User: What is the starting design, and how does it sit on its target?

Expert: It is a nanobody against a RelE/ParE family type II toxin from Campylobacterota. Both chains are numbered sequentially.

Target: MYRVKYHKQVVKFLQKQDKNVVLKIINFFDEIKIDLDFSNYDVKQLKGFKNKYRLKISKYRIIFNIENDELLIEVIKAGSRGDIYK

Starting binder: QVQLVESGGGLVQAGGSLRLSCAASGRLFSLLIMAWFRQAPGKEREFVAAVEGGGSTDYADSVKGRFTISRDNAKNTVFLQMNSLKPEDTAVYYCAATLGTLPFDKEEDVAYWGQGTQVTVSS

Structure prediction before any mutation:
């Protein structure tokens, strides 16, 4: 089972969002930390990166890393589509 | 945003007990990791204890067996029961909050800090 770490800017972003969206995002990481199975979710690997992924939920995007050697999922960035890549 | 307010600090004799409380205002308390850190004069802030929303806990070695962290999700409150207090426990105690899974031991990962409450243990 993987450990999940949220960067503080992601924590602060999530606290501003609708509760249902926050729960969907939290539940996604709580599910995938067990087996890394995101086949039922809109997840894509970021082009040019080996271990970075983008989760798409509603109008929001969440960037995360999977560090297999450390059994760690790092949730790095969250925002709307236009804001996430700035 | 989350606001954290500590209470229950004070002056206590060595060997005594104190119970600290931290009231959280804001959203989604049950999803947060809640923690206590402390800072003695002239020292860096150090981890004391943490509790996940589901009840799992972690403690600094220096307080294991003497301190107990707990939470009441219905009241948005986290507690620190401090028993067998020593003069070296004298510090300002800070409530802290973030998201994630234990272990949680790095102050840079804290998203929200309280203002602190003073605990003074006299010999």
């Amino acid at each position: 089972m993987y450990r999940v770490k949220y960067h503080k800017q992601v924590v602060k972003f999530l606290q501003k969002q609708d509760k249902n969206v926050v729960l969907k995002i939290i539940n996604f990481f709580d599910e995938i930390k067990i087996d890394l199975d995101f086949s039922n979710y809109d997840v894509k690997q970021l082009k040019g990166f080996k271990n970075k992924y983008r989760l798409k939920i509603s109008k929001y995007r969440i960037i995360f890393n999977i560090e297999n050697d450390e059994l760690l999922i790092e949730v790095i960035k969250a925002g709307s589509r236009g804001d996430i890549y700035k | 945003q989350v606001q954290l307010v500590e209470s229950g600090g004070g002056l206590v004799q060595a060997g005594g007990s104190l119970r600290l409380s931290c009231a959280a205002s804001g959203r989604l308390f049950s999803l947060l990791i809640m923690a206590w850190f402390r800072q003695a004069p002239g020292k860096e802030r150090e981890f004391v204890a943490a509790v996940e929303g589901g009840g799992s806990t972690d403690y600094a070695d220096s307080v294991k067996g003497r301190f107990t962290i707990s939470r009441d999700n219905a009241k948005n409150t986290v507690f620190l029961q401090m028993n067998s207090l020593k003069p070296e426990d004298t510090a300002v105690y800070y409530c802290a909050a973030t998201l994630g899974t234990l272990p949680f031991d790095k102050e840079e990962d804290v998203a929200y800090w309280g203002q602190g409450t003073q605990v003074t243990v006299s010999s």

All structures and outcomes here are computed, and real binding may differ. The binder's CDR1 loop lies against the target's Gln15, Lys19, Val22 and Leu23. CDR3 follows the target's strand from Arg3 to Tyr6 and reaches the neighbouring helix, with binder Leu99 against target Tyr6 and Val11. Each trial changes the best design so far, the parent.

User: The first trial puts lysine in place of Leu32, asparagine in place of Thr101 and leucine in place of Pro103. The originals respectively graze target Gln15, hydrogen-bond to Val4 and grip Arg3. Does this weaken the interaction?

Expert: Yes, the predicted interaction is far weaker, with no reliable pose. Losing proline's rigidity may loosen CDR3, though any of the three could be responsible.

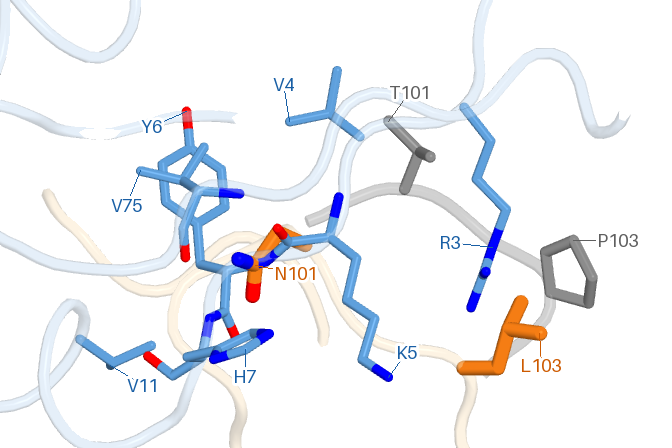
Asn101 and Leu103 overlaid on the parent's pose near target Arg3 and Val4, with old side chains gray, new ones orange and target residues blue. Dashes in these pictures mark polar contacts in a single prediction; some don't hold up in repeat predictions, and the text doesn't count them.

User: Take asparagine in place of Leu28, which touches target Lys19 and Val22, and serine in place of Tyr112, which touches target Lys12 and Gln15. Is affinity reduced?

Expert: No, predicted affinity rises, and this becomes the parent. The pose shifts: Asn28 hydrogen-bonds to the backbone of target Gln15 and Gln17, Ser112 brushes target Lys8, and binder Ser30 bonds to target Lys19. Shedding tyrosine's bulk may let the binder resettle, but neither change is isolated.

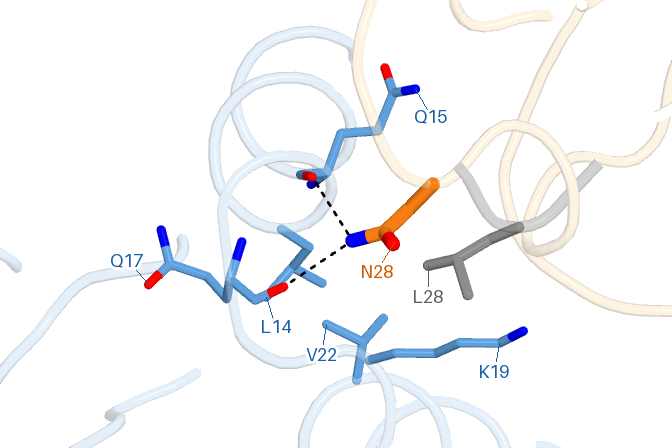
Asparagine in place of Leu28, near target Gln15, Gln17 and Lys19.

User: Now glutamine in place of Arg27, tryptophan in place of Leu31 and arginine in place of Asp109. The originals respectively bond to target Gln15 and Lys16, lie against Lys19, Val22 and Leu23, and salt-bridge Arg3. Is affinity intact?

Expert: No, computed affinity plunges, and no convincing pose forms. Among other possible causes, Arg109 would turn attraction to the target's Arg3 into repulsion.

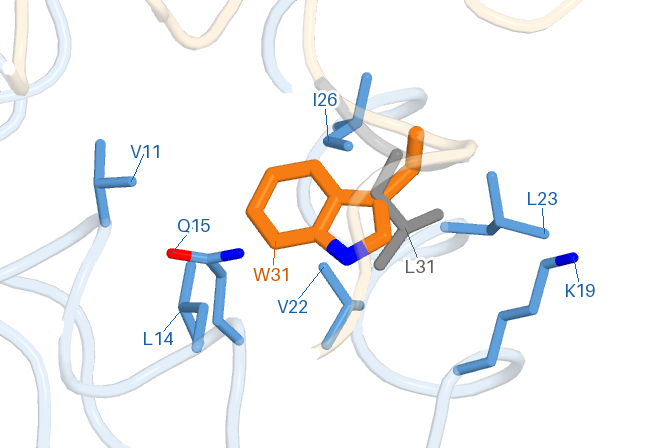
Trp31 overlaid on the parent's pose, near target Lys19, Val22 and Leu23.

User: Consider leucine in place of Asn28, arginine in place of Ser56 and arginine in place of Lys106. Asn28 bonds to the target's backbone, Ser56 has no steady contact, and Lys106 touches target Arg3. Claim: this beats the parent.

Expert: Agreed, it is predicted to bind better, and all three carry forward. Leu28 nestles against target Gln15, Lys19 and Val22, plausibly burying nonpolar surface, while binder Val2 and Arg27 gain hydrogen bonds to target Gln15. Arg56 makes no lasting contact, and Arg106 rests on target Arg3 despite their like charges. The credit cannot be divided.

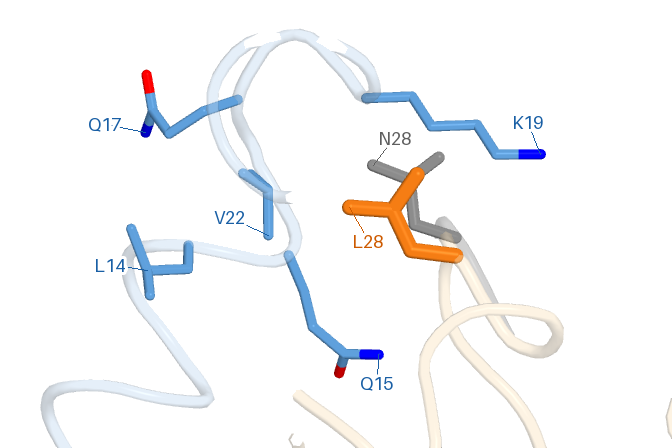
Leucine in place of Asn28, near target Gln15, Lys19 and Val22.

User: Gly100 skims target Tyr6 and Ile26. Does aspartate in place of Gly100, with glutamine in place of Arg106, weaken the interaction?

Expert: Yes, greatly, according to the model, which finds no dependable pose. A charged side chain may fit poorly beside those hydrophobic residues, though Gln106 could contribute.

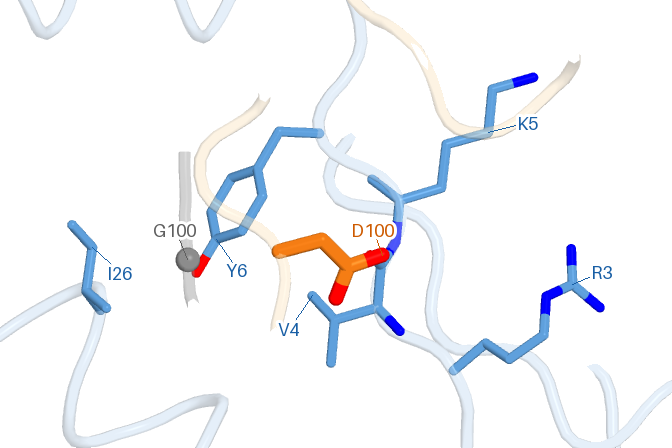
Asp100 overlaid on the parent's pose, near target Tyr6 and Ile26.

User: Leu32 grazes target Gln15, and Glu108's backbone bonds to target Lys5. Do isoleucine in place of Leu32 and arginine in place of Glu108 reduce affinity?

Expert: Yes, expected affinity falls steeply, and the pose is uncertain. Arg108 may be repelled by the target's Arg3 and Lys5.

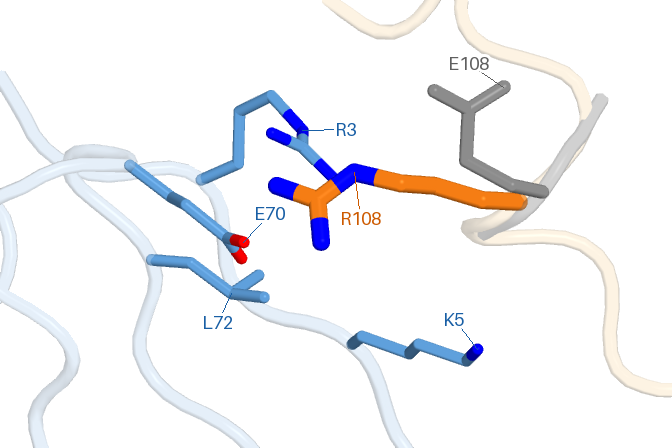
Arg108 overlaid on the parent's pose, near target Arg3 and Lys5.

User: Next come arginine in place of Glu52, serine in place of Arg56 and tyrosine in place of Ser112. None of the outgoing residues steadily touches the target. Does affinity hold?

Expert: No, predicted affinity drops sharply. Tyr112 meets target Lys12, but binder Val2, Ser30 and Leu31 lose contacts with target Gln15, Lys19 and Ile26 respectively. The ring may displace the binder, although contacts cannot explain any effect of Arg52 or Ser56, which stay clear.

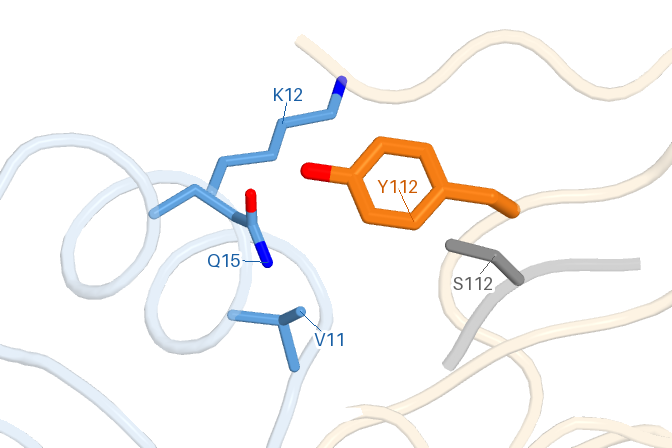
Tyrosine in place of Ser112, near target Lys12 and Gln15.

User: Leu31 now touches target Lys19, Val22 and Ile26, while Ala111 touches target Val11. Claim: tyrosine in place of Leu31, tyrosine in place of Arg106 and valine in place of Ala111 improve binding.

Expert: Disagree; modelled binding is much worse, with no settled pose. Tyr31 and Val111 both add bulk against target helices, so crowding is plausible.

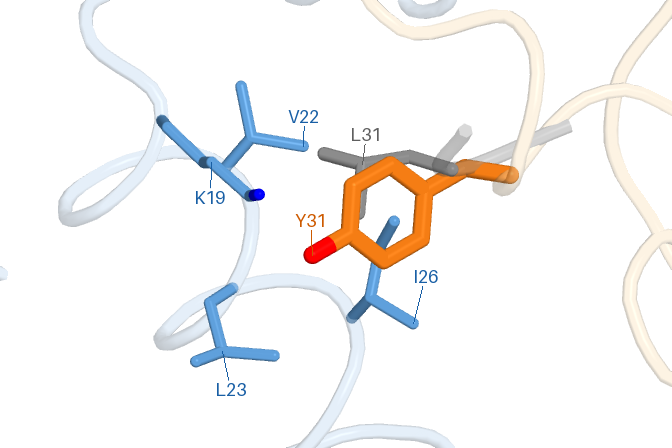
Tyrosine in place of Leu31, near target Lys19, Val22 and Ile26.

User: Leu28 sits against target Gln15, Lys19 and Val22, and Arg106 against target Arg3. Do tryptophan in place of Leu28 and aspartate in place of Arg106 weaken the interaction?

Expert: Yes, the computed interaction is far weaker and the placement unclear. Aspartate ought to complement target Arg3, so oversized Trp28 is a suspect, though unproven.

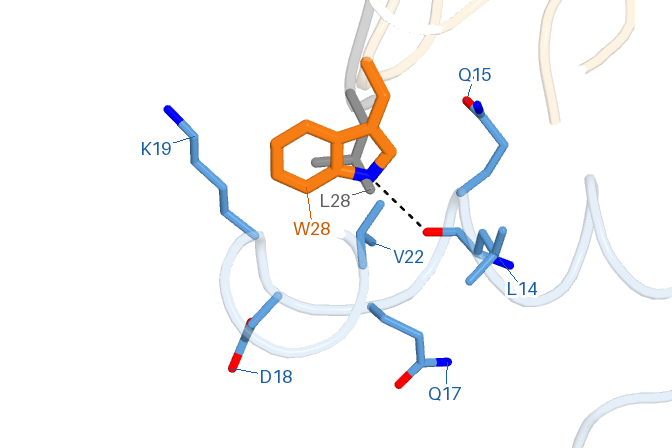
Tryptophan in place of Leu28, near target Gln15, Lys19 and Val22.

User: Thr101 now hydrogen-bonds to target Asp30. Does glycine in place of Thr101, with phenylalanine in place of Leu31, lower affinity?

Expert: Yes, predicted affinity is much lower, without a trustworthy pose. Glycine lacks the bonding hydroxyl, and the ring may fit the target's helix poorly.

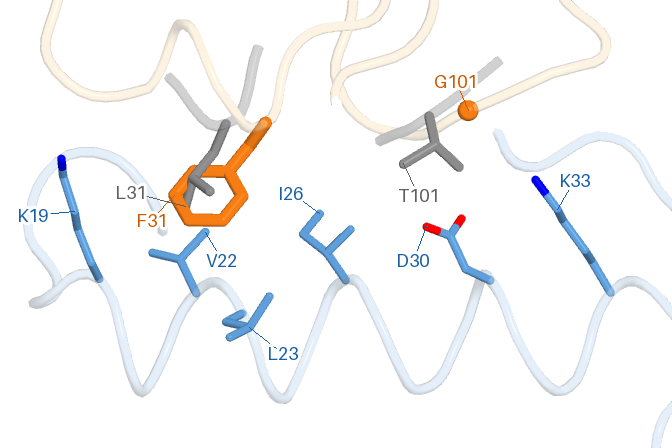
Phe31 and Gly101, near target Val22, Ile26 and Asp30.

User: At those same contacts and the one with target Arg3, try tyrosine in place of Leu31, serine in place of Thr101 and asparagine in place of Arg106. Is affinity preserved?

Expert: No, it is expected to drop heavily, and no clear pose emerges. Serine keeps a hydroxyl, but that is not enough in this combination.

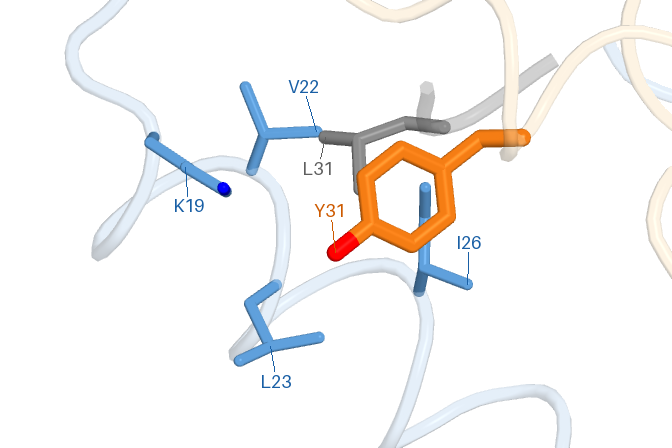
Tyrosine in place of Leu31, near target Val22, Leu23 and Ile26.

User: Thr98 lightly touches target Tyr6 and Val11. Claim: valine in place of Thr98, with phenylalanine in place of Leu31, binds better.

Expert: Disagree; the prediction is far worse. Val98 makes no steady contact, and Phe31 trades target Lys19 and Ile26 for Leu23. Binder Val2 and Arg27 lose backbone bonds to target Gln15, suggesting that CDR1 is pushed aside.

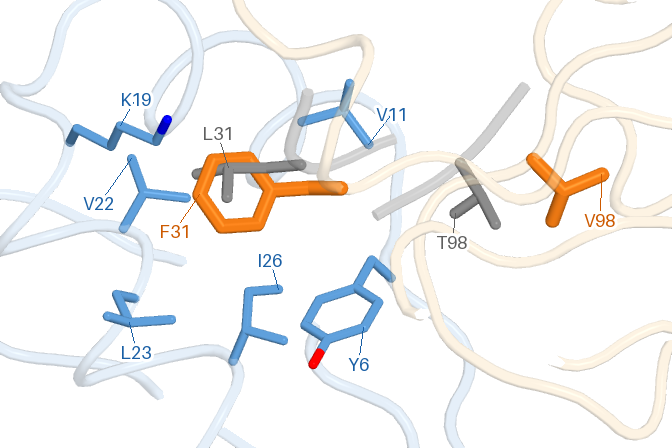
Phe31 and Val98, near target Tyr6, Val11, Val22 and Leu23.

User: Does phenylalanine in place of Leu31 weaken the interaction alongside valine in place of Ala111, which contacts target Val11?

Expert: Yes, severely in the model. Val111 additionally reaches target Lys8, and Phe31 covers target Val22, Leu23 and Ile26. Yet binder Arg27 loses its bonds to target Gln15, and binder Leu28 leaves target Lys19, again suggesting a displaced loop.

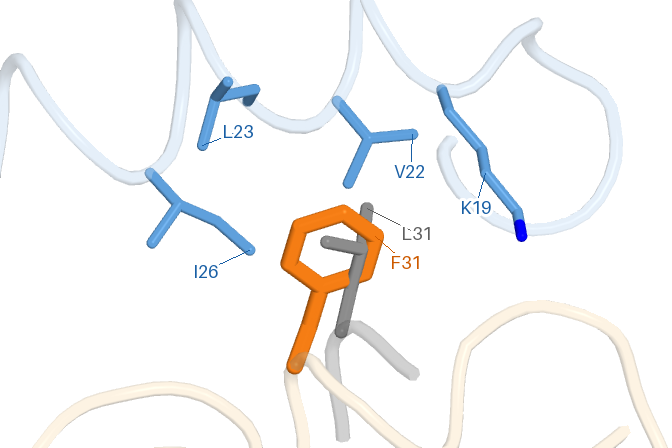
Phenylalanine in place of Leu31, near target Val22, Leu23 and Ile26.

User: Take tyrosine in place of Leu31, serine in place of Arg56 and asparagine in place of Arg106. Of the originals, only Arg56 lacks steady target contact. Is affinity reduced?

Expert: Yes, computed affinity falls a long way, with no credible pose. Tyr31 may crowd the target's helix, but it never appears without a change at binder position 106.

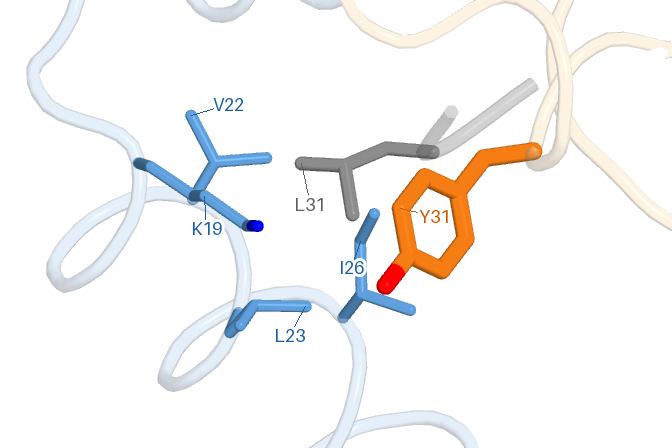
Tyrosine in place of Leu31, near target Lys19, Val22 and Ile26.

User: Do isoleucine in place of Thr101 and tyrosine in place of Arg106, at the contacts with target Asp30 and Arg3, leave affinity intact?

Expert: No, predicted affinity drops greatly, and the pose is unresolved. Isoleucine cannot replace the hydroxyl's bond to target Asp30, which may be part of the reason.

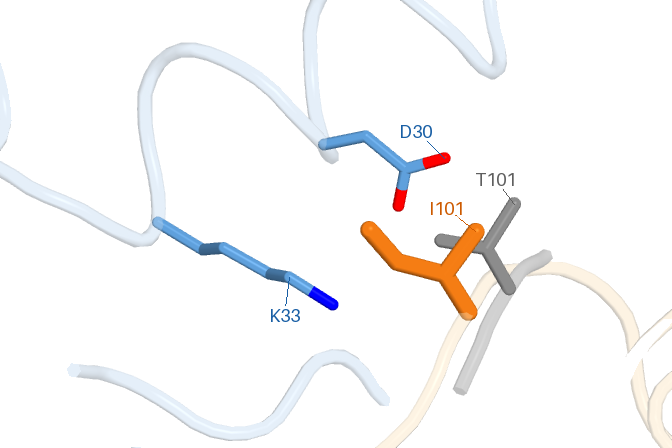
Isoleucine in place of Thr101, near target Asp30 and Lys33.

User: Consider valine in place of Leu28, glycine in place of Ser30 and phenylalanine in place of Leu31. All three originals touch target Lys19. Claim: this outperforms the parent.

Expert: Disagree; it is expected to bind far worse. Val28 meets target Leu14, Gln15 and Val22, and Phe31 meets target Val22, Leu23 and Ile26, while Gly30 loses contact. Binder Thr101 swaps its bond with target Asp30 for bonds with Val4. Letting go of target Lys19 probably contributes.

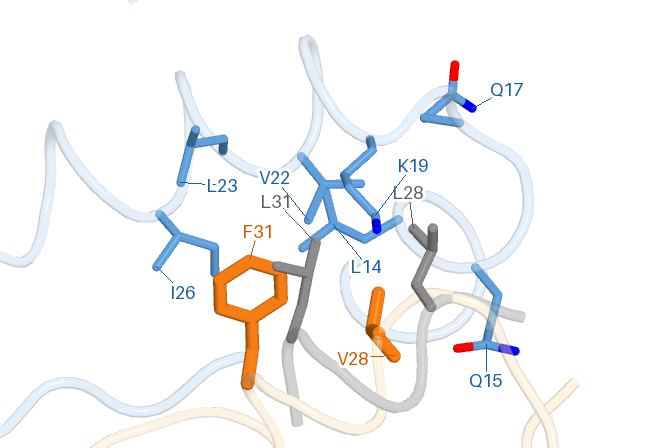
Val28 and Phe31, near target Leu14, Lys19, Val22 and Ile26.

User: Which design is best overall?

Expert: The one from the fourth trial, with arginine in place of Ser56, arginine in place of Lys106 and serine in place of Tyr112. It is predicted to bind far better than the start, with moderate confidence in its interface.

Final binder: QVQLVESGGGLVQAGGSLRLSCAASGRLFSLLIMAWFRQAPGKEREFVAAVEGGGRTDYADSVKGRFTISRDNAKNTVFLQMNSLKPEDTAVYYCAATLGTLPFDREEDVASWGQGTQVTVSS

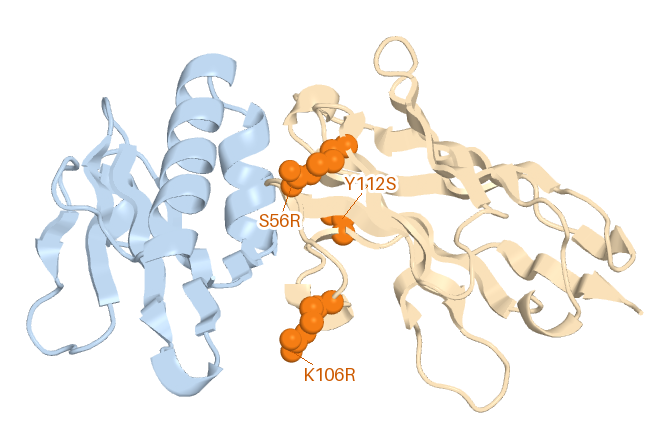
The final complex, target pale blue and binder pale orange, with side chains that differ from the start as orange spheres.

User: What does this target want from a binder?

Expert: The predictions favor leucines at binder positions 28, 31 and 99, covering the target's Tyr6, Val11, Leu14, Lys19, Val22 and Ile26. Around them, they favor hydrogen bonds from binder Arg27 to the backbone of target Gln15 and Gln17, from binder Ser30 to target Lys19, and from binder Thr101 to target Asp30. Acidic residues at binder positions 108 and 109 suit the target's Lys5 and Arg3, and position 112 seems better small.

They disfavor aromatic rings at binder positions 28 and 31, arginine at 108 or 109, and replacing Gly100, Thr101 or Arg106. Every trial combines changes, however, so each preference is an inference.